Scientist: How does a nanobody grip a helical surface where greasy side chains lie among charged and polar ones? That is the problem posed by this site on FlbT, a putative flagellin synthesis repressor.

The target sequence is: MTGLVLKLAPKERVLINGAVIENGDRRSRLAIMTPNAHILRLRDAIHPEEVNTPVRRVCYIAQLVLSGDADSSEARMQLLRGIEQLSQVLTDHDSRAHLTQATAAVLEDQHYQALKSLRALLPREERLLAAGSA

The starting nanobody is: EVQLVESGGGVVQPGGSLRLSCAASGFKIIFTVMYWYRQAAGIERELIASITLGGNTNYVDSVKGRFTISRDNSENTMYLQMNSLRAEDTGLYYCAADDWGSLFDLGRPGYWGQGTLVTVSS

Predicted structure:
């Protein structure tokens, strides 16, 4: 699968199919040949105490699949329902594209790609929450 | 079908302990916020403890330090350990869960158990 390339920073840790891998002292590129590998960059993992916004909740569900704490079949309905609800409030062109990509990824059991698409929504969510509190 | 079934209520003396259980079916508790509420006779239900998807716990001041909410995701069961019980802790104890149909309405549970009675009397 030439479409899944990981660029790792020095000393970056990543969880791949249950194995914790730490990169060496220099940047590296890894091609992940196994389809639908469960990949979680530990720098991108949402801390349990941070699971407190709509986008972060949906991201965390995908993260649970990638970390092995939940099965993809158990998470599927929760992810699709969460994405549907996000689509009702994040209606700009870029957000719709990310949500469409996340939906397709969930339906294909590509939870790494689903999480990546959902994480792209975090900057916009943060801006919206800051504006609402102002 | 979502079901929440409480158990473990009973009669206990002041200063005693009880452990309540909430067995969930129809969904996995790892994906939602779970709550314990209590209701004394003639009073509205009050939230006493919650546990988030990530395992963060919150308590009202009246039970903090005496009650501990926890969960076992593999058994799909939530618990409330109640220590140093007082007469004012008497009431019906309900477990509750968020309705995933409303991602934005946190803290307003959509699913409720039937309740388990806790009586603290000398």
């Amino acid at each position: 699968m030439t479409g899944l390339v990981l660029k790792l920073a020095p000393k970056e840790r990543v969880l791949i199919n249950g194995a914790v891998i730490e990169n060496g002292d220099r940047r590296s590129r890894l091609a992940i040949m196994t389809p639908n590998a469960h990949i979680l960059r530990l720098r991108d993992a949402i801390h349990p105490e941070e699971v407190n916004t709509p986008v972060r909740r949906v991201c965390y569900i995908a993260q649970l699949v990638l970390s092995g704490d939940a099965d993809s079949s158990e998470a599927r309905m929760q992810l699709l329902r969460g994405i549907e609800q996000l689509s009702q409030v994040l209606t700009d062109h870029d957000s719709r594209a990310h949500l469409t990509q996340a939906t397709a990824a969930v339906l294909e059991d590509q939870h790494y790609q689903a999480l990546k698409s959902l994480r792209a929504l975090l900057p916009r969510e943060e801006r919206l929450l800051a504006a609402g509190s102002a | 079908e979502v079901q929440l079934v409480e158990s473990g209520g009973g009669v206990v003396q002041p200063g005693g302990s009880l452990r309540l259980s909430c067995a969930a079916s129809g969904f996995k508790i790892i994906f939602t916020v779970m709550y314990w509420y209590r209701q004394a006779a003639g009073i509205e239900r009050e939230l006493i403890a919650s546990i988030t998807l990530g395992g963060n716990t919150n308590y009202v001041d009246s039970v903090k330090g005496r009650f501990t909410i926890s969960r076992d995701n593999s058994e799909n069961t939530m618990y409330l350990q109640m220590n140093s019980l007082r007469a004012e802790d008497t009431g019906l104890y309900y477990c509750a869960a968020d309705d995933w149909g409303s991602l934005f309405d946190l803290g307003r549970p959509g699913y409720w158990g039937q309740g388990t009675l806790v009586t603290v009397s000398s």

Colleague: Every structure and binding effect here is computed, not measured. In the binder's CDR1 loop, K28 pairs with target E74, while I30 and F31 lie around target L64. In CDR2, L53 rests on target Y60. CDR3 lays W100, L103 and F104 across the helices bearing target R57 and Q85. Each step makes a swap in the parent, the best design so far, and is judged against it.

Scientist: Is the variant with W to P at position 100 predicted to be the better binder?

Colleague: Yes, predicted better, and it becomes the parent. The tryptophan lies against target R57, I61 and Q78, with a backbone hydrogen bond to Q85, whereas proline only grazes Q78. Lost contacts don't explain a gain, but proline restricts the backbone and may hold CDR3 in a useful shape.

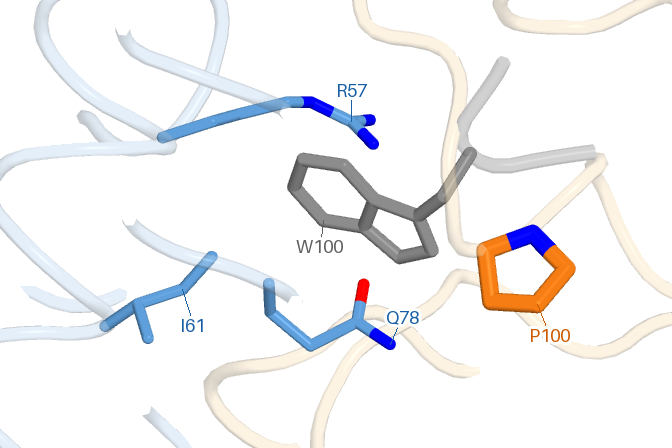
W to P at binder position 100, with the old side chain gray, the new one orange, and target R57, I61 and Q78 blue. These views use one predicted model apiece and draw its polar contacts as dashes; some don't hold up in repeat predictions, and the text doesn't count them.

Scientist: Does L to R at position 106 make it a weaker binder?

Colleague: Not weaker, just about equivalent in the prediction, so the parent stays. This CDR3 leucine leans on target R57, while arginine finds no lasting partner. Binder L103 picks up contact with that same target residue, which may compensate.

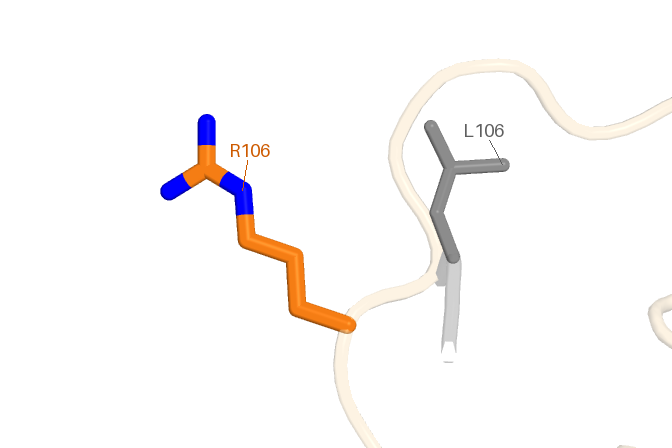
L to R at binder position 106, with the old binder laid onto the new pose.

Scientist: Following F to N at position 31, how does the binder compare with the parent?

Colleague: It is predicted to bind far worse. The CDR1 ring nestles among target I61, A70, E74, A75 and Q78, and with asparagine the binder cannot be placed reliably. A small polar amide is probably a poor substitute for that broad nonpolar surface.

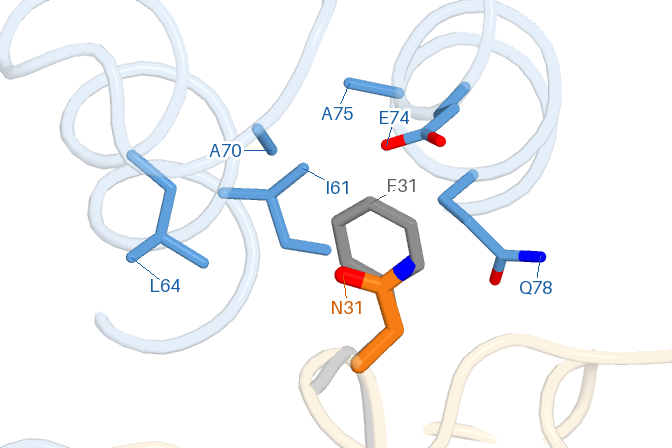
F to N at binder position 31, laid onto the parent's pose, with target I61, L64, A70, E74, A75 and Q78.

Scientist: Is L to Y at position 106 predicted to give a better binder?

Colleague: No, predicted comparable, and leucine stays. Tyrosine rests on target R57 as leucine does, and the backbone of binder L103 gains a hydrogen bond to that arginine. Position 106 seems to tolerate quite different side chains.

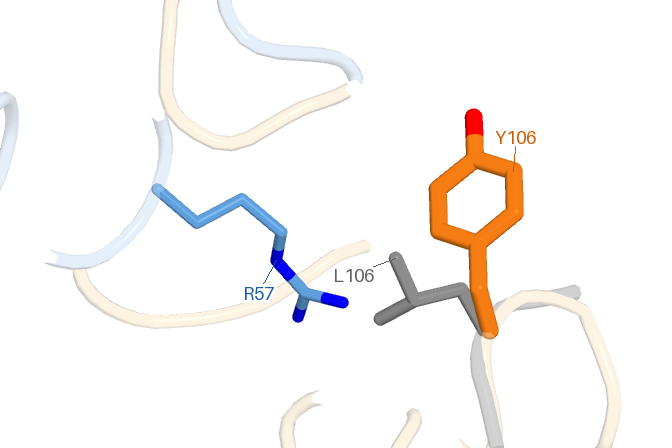
L to Y at binder position 106, beside target R57.

Scientist: Can you tell me whether G to I at position 54 weakens binding?

Colleague: Yes, the computed binding is far weaker. This CDR2 glycine just brushes target P48 and Y60, and the isoleucine variant has no dependable bound arrangement. There may be no room for a bulky side chain, or the loop may need backbone angles that suit glycine.

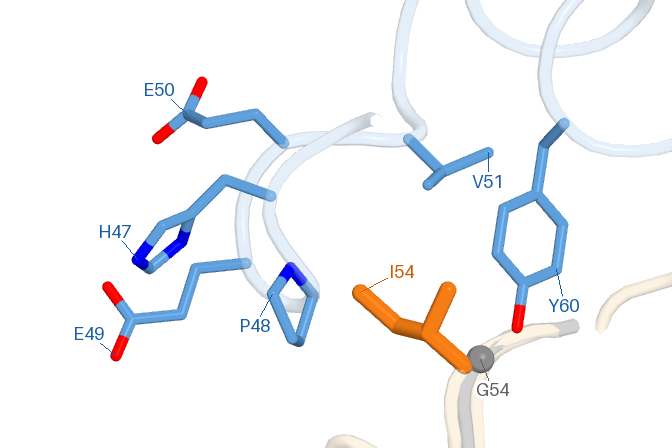
G to I at binder position 54, with target H47, P48, E49, E50, V51 and Y60.

Scientist: After F to L at position 31, how does binding compare?

Colleague: It is expected to be worse than the parent's. Leucine keeps the contact with target Q78 but loses I61, A70, E74 and A75, and binder P100 settling against target Q78 doesn't make up for that. Being greasy is apparently insufficient without the ring's reach.

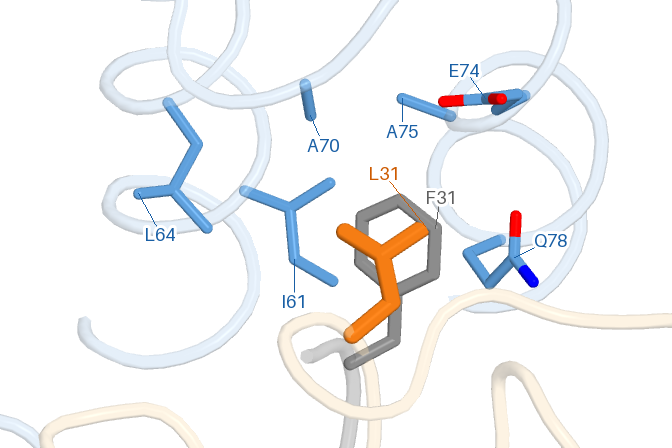
F to L at binder position 31, among target I61, L64, A70, E74, A75 and Q78.

Scientist: Is the variant with F to H at position 31 predicted to bind better?

Colleague: No, predicted far worse. Phenylalanine's fit between target I61, A75 and their neighbours gives way to an uncertain placement of the binder. Histidine is aromatic but smaller and more polar, which suggests that this patch wants both size and hydrophobicity.

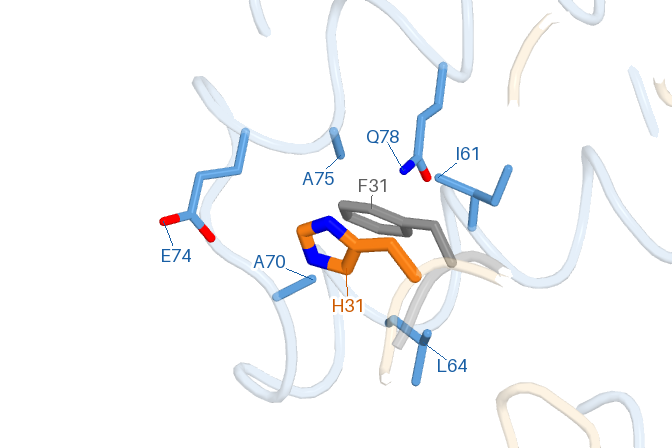
F to H at binder position 31, among target I61, L64, A70, E74, A75 and Q78.

Scientist: I wonder whether L to F at position 53 makes a weaker binder.

Colleague: Yes, a weaker one, as modelled. Leucine touches target Y60, and phenylalanine adds V51 and R57, while the backbones of binder S102 and L103 gain hydrogen bonds to target R57. The added contacts leave the decline unexplained.

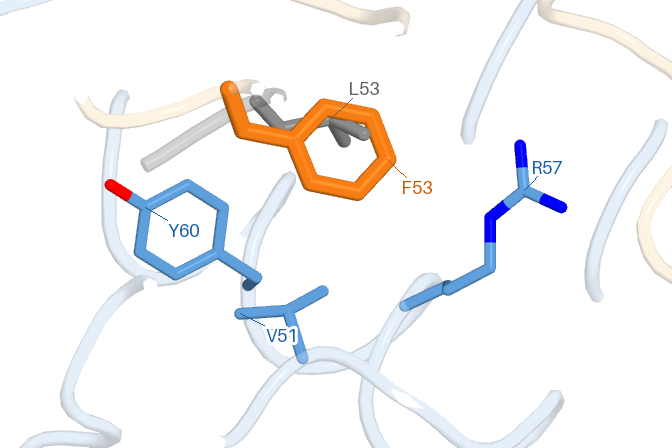
L to F at binder position 53, with target V51, R57 and Y60.

Scientist: With L to M at position 53, how does the binder stand against the parent?

Colleague: It is predicted to bind comparably, so the swap isn't kept. Flexible methionine retains target Y60 and also reaches R57. Extra nonpolar contact from this position seems to buy little.

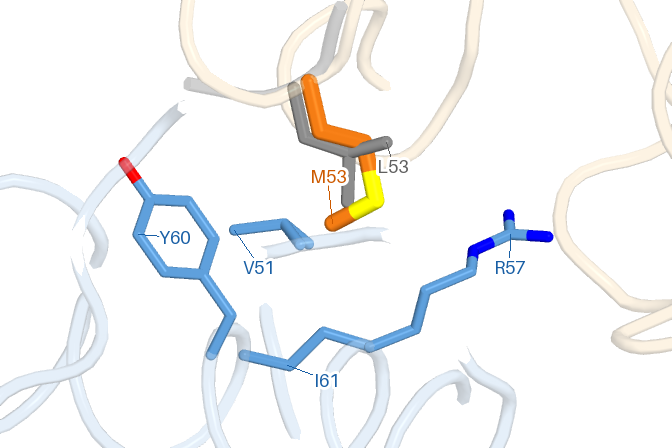
L to M at binder position 53, with target V51, R57, Y60 and I61.

Scientist: Is F to K at position 104 predicted to improve binding?

Colleague: No, predicted far worse. The CDR3 phenylalanine covers target P54, Q85 and V89, and with lysine no trustworthy complex emerges. A flexible, charged chain probably cannot replace a flat ring on this largely nonpolar patch.

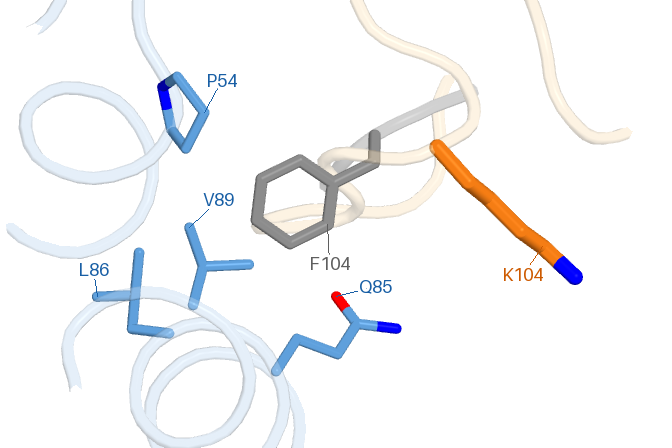
F to K at binder position 104, with target P54, Q85, L86 and V89.

Scientist: Would P to V at position 100 leave the binder weaker?

Colleague: Yes, weaker by prediction. Proline skims target Q78, and valine skims Q78 and R81, so contacts hardly separate them. The two are similar in size, which points toward proline's backbone constraint, more than its smallness, as the useful property.

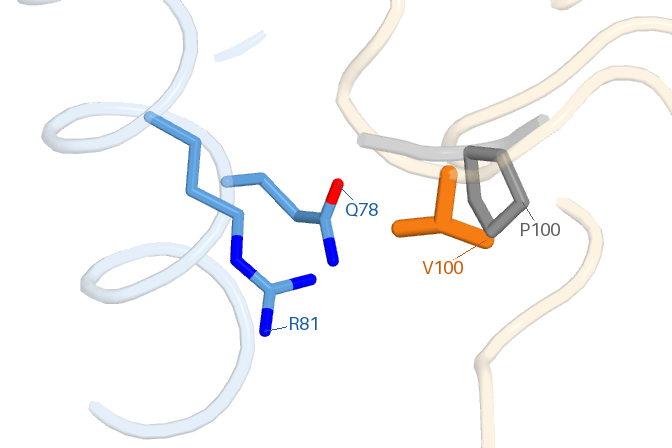
P to V at binder position 100, near target Q78 and R81.

Scientist: Following F to L at position 104, how does the binder compare?

Colleague: Its computed binding is far worse than the parent's. Leucine holds on to target P54 but lets go of Q85 and V89. Next door, binder L103 also loses its packing against target P54, Q85 and L86, so the ring may help seat this whole stretch of CDR3.

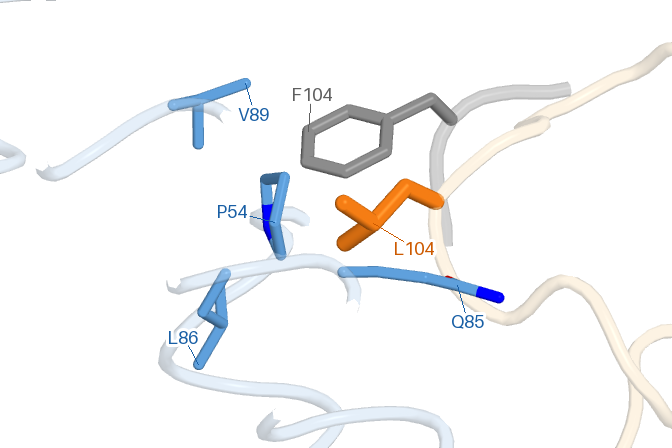
F to L at binder position 104, with target P54, Q85, L86 and V89.

Scientist: Is the variant with D to S at position 98 expected to be the better binder?

Colleague: No, predicted worse. Either residue at this CDR3 position makes only glancing contact with target R57. That arginine gains packing from binder L53 and backbone hydrogen bonds from binder F31 and S102, so contacts don't account for the drop. Perhaps aspartate's negative charge helps near the arginine even without a direct pairing.

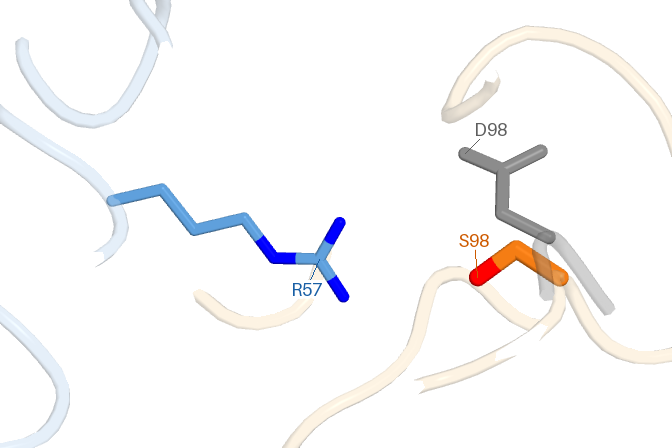
D to S at binder position 98, near target R57.

Scientist: Might L to D at position 53 make this a weaker binder?

Colleague: Not weaker; predicted stronger, in fact, and this step gives the new parent. Leucine's packing against target Y60 is traded for a salt bridge with R57. Backbone hydrogen bonds also appear from binder G101 to target Q78, and from binder S102 and L103 to target R57. The carboxylate plausibly offers the arginine a charge partner, which leucine, phenylalanine and methionine cannot.

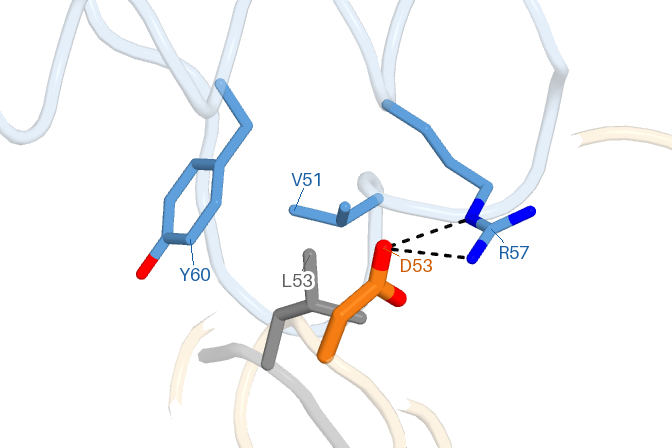
L to D at binder position 53, with target V51, R57 and Y60.

Scientist: After N to V at position 56, how does binding compare with that parent?

Colleague: It is predicted to be better, and valine is carried forward. The CDR2 asparagine hardly meets target P48 and E49, while valine sits against both. Its nonpolar branches probably suit the proline ring and the carbon portion of the glutamate.

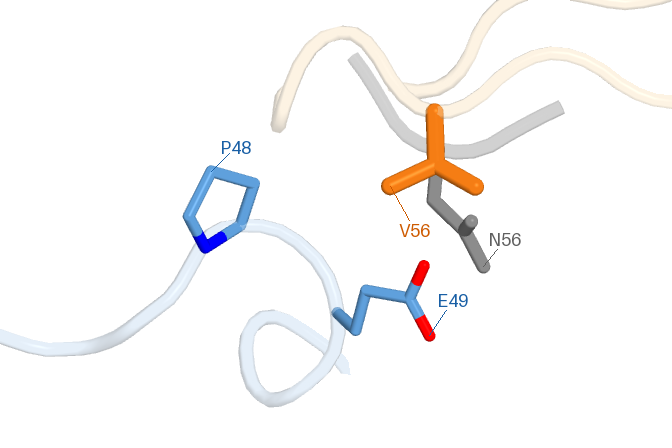
N to V at binder position 56, beside target P48 and E49.

Scientist: Is P to W at position 100 predicted to give the better binder in this setting?

Colleague: No, predicted worse, so proline stays. In this parent its backbone hydrogen-bonds to target R81. Tryptophan keeps that bond and adds packing against target M77 and R81. Again the contacts don't explain the ranking, though a benefit from proline's stiffness would fit.

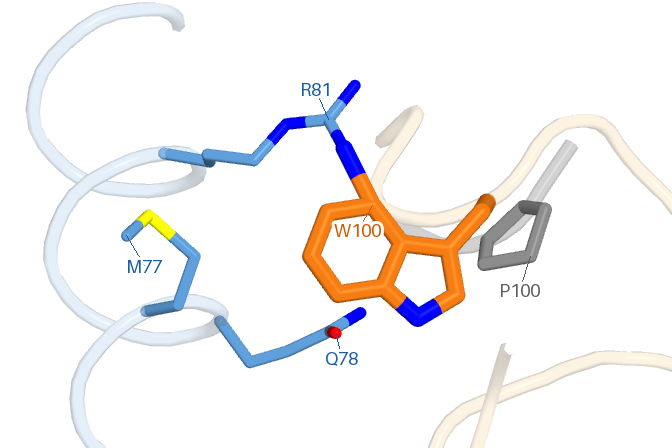
P to W at binder position 100, with target M77, Q78 and R81.

Scientist: Could you tell me if F to I at position 104 weakens the binder?

Colleague: Yes, it is modelled as weaker. The ring's contacts with target P54, Q85 and V89 disappear, leaving isoleucine only a faint touch on R57. Like leucine, it seems too compact to span the patch.

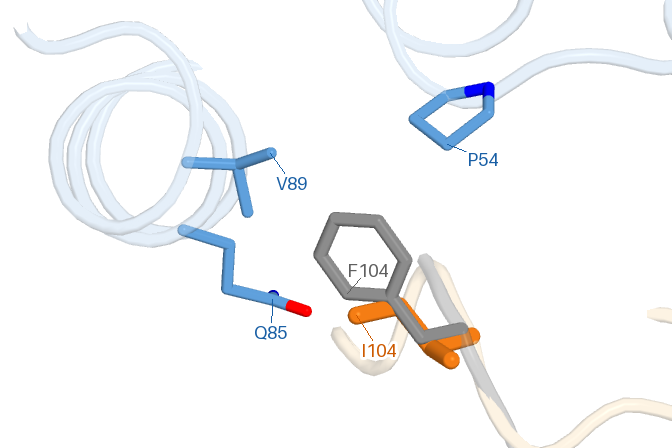
F to I at binder position 104, with target P54, Q85 and V89.

Scientist: Following G to K at position 54, how does the binder fare against the parent?

Colleague: It is predicted to bind far worse. Glycine lies lightly by target P48, V51 and Y60, while the lysine variant settles into no convincing position. Since both a charged and a greasy replacement do badly, the likely cause is space or backbone shape.

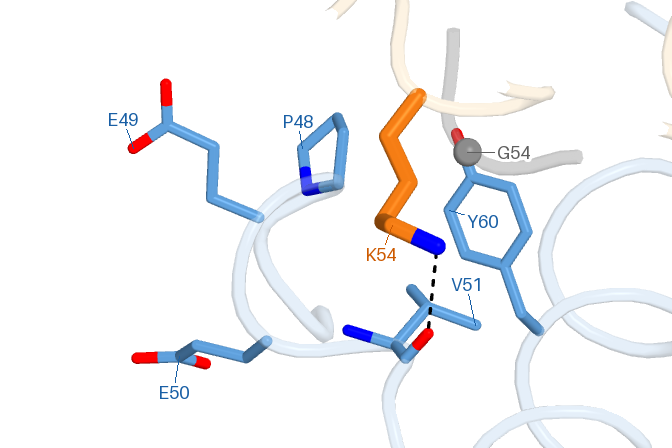
G to K at binder position 54, with target P48, E49, E50, V51 and Y60.

Scientist: Which design ranks highest overall?

Colleague: The one combining W to P at position 100, L to D at position 53 and N to V at position 56. It is predicted to bind far better than the start, and its interface is modelled with confidence.

Its sequence is: EVQLVESGGGVVQPGGSLRLSCAASGFKIIFTVMYWYRQAAGIERELIASITDGGVTNYVDSVKGRFTISRDNSENTMYLQMNSLRAEDTGLYYCAADDPGSLFDLGRPGYWGQGTLVTVSS

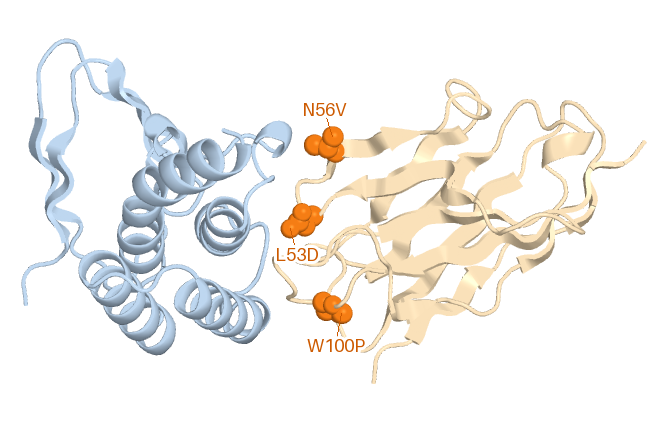
The whole final complex, with the target pale blue, the binder pale orange, and side chains that differ from the start as orange spheres.

Scientist: So what does this target want from a binder?

Colleague: The predictions favor two large, nonpolar rings as anchors: binder F31 in the patch around target I61 and A75, and binder F104 over target P54, Q85 and V89, with binder L103 packed alongside. They favor a negative charge at binder position 53 to meet target R57, and keeping binder D98 near that arginine. Elsewhere on the binder, they prefer a compact hydrophobic residue at 56, and glycine at 54 and proline at 100, those two probably for fit or loop shape. Binder K28 retains its salt bridge to target E74, though no swap tests its worth, and binder position 106 accepts leucine, arginine or tyrosine about equally.

The predictions argue against smaller or polar replacements for either ring, bulk at 54, phenylalanine at 53, and tryptophan or valine at 100. They also caution against choosing a swap just because it adds contacts, since matching the local charge and shape appears to matter more on this surface.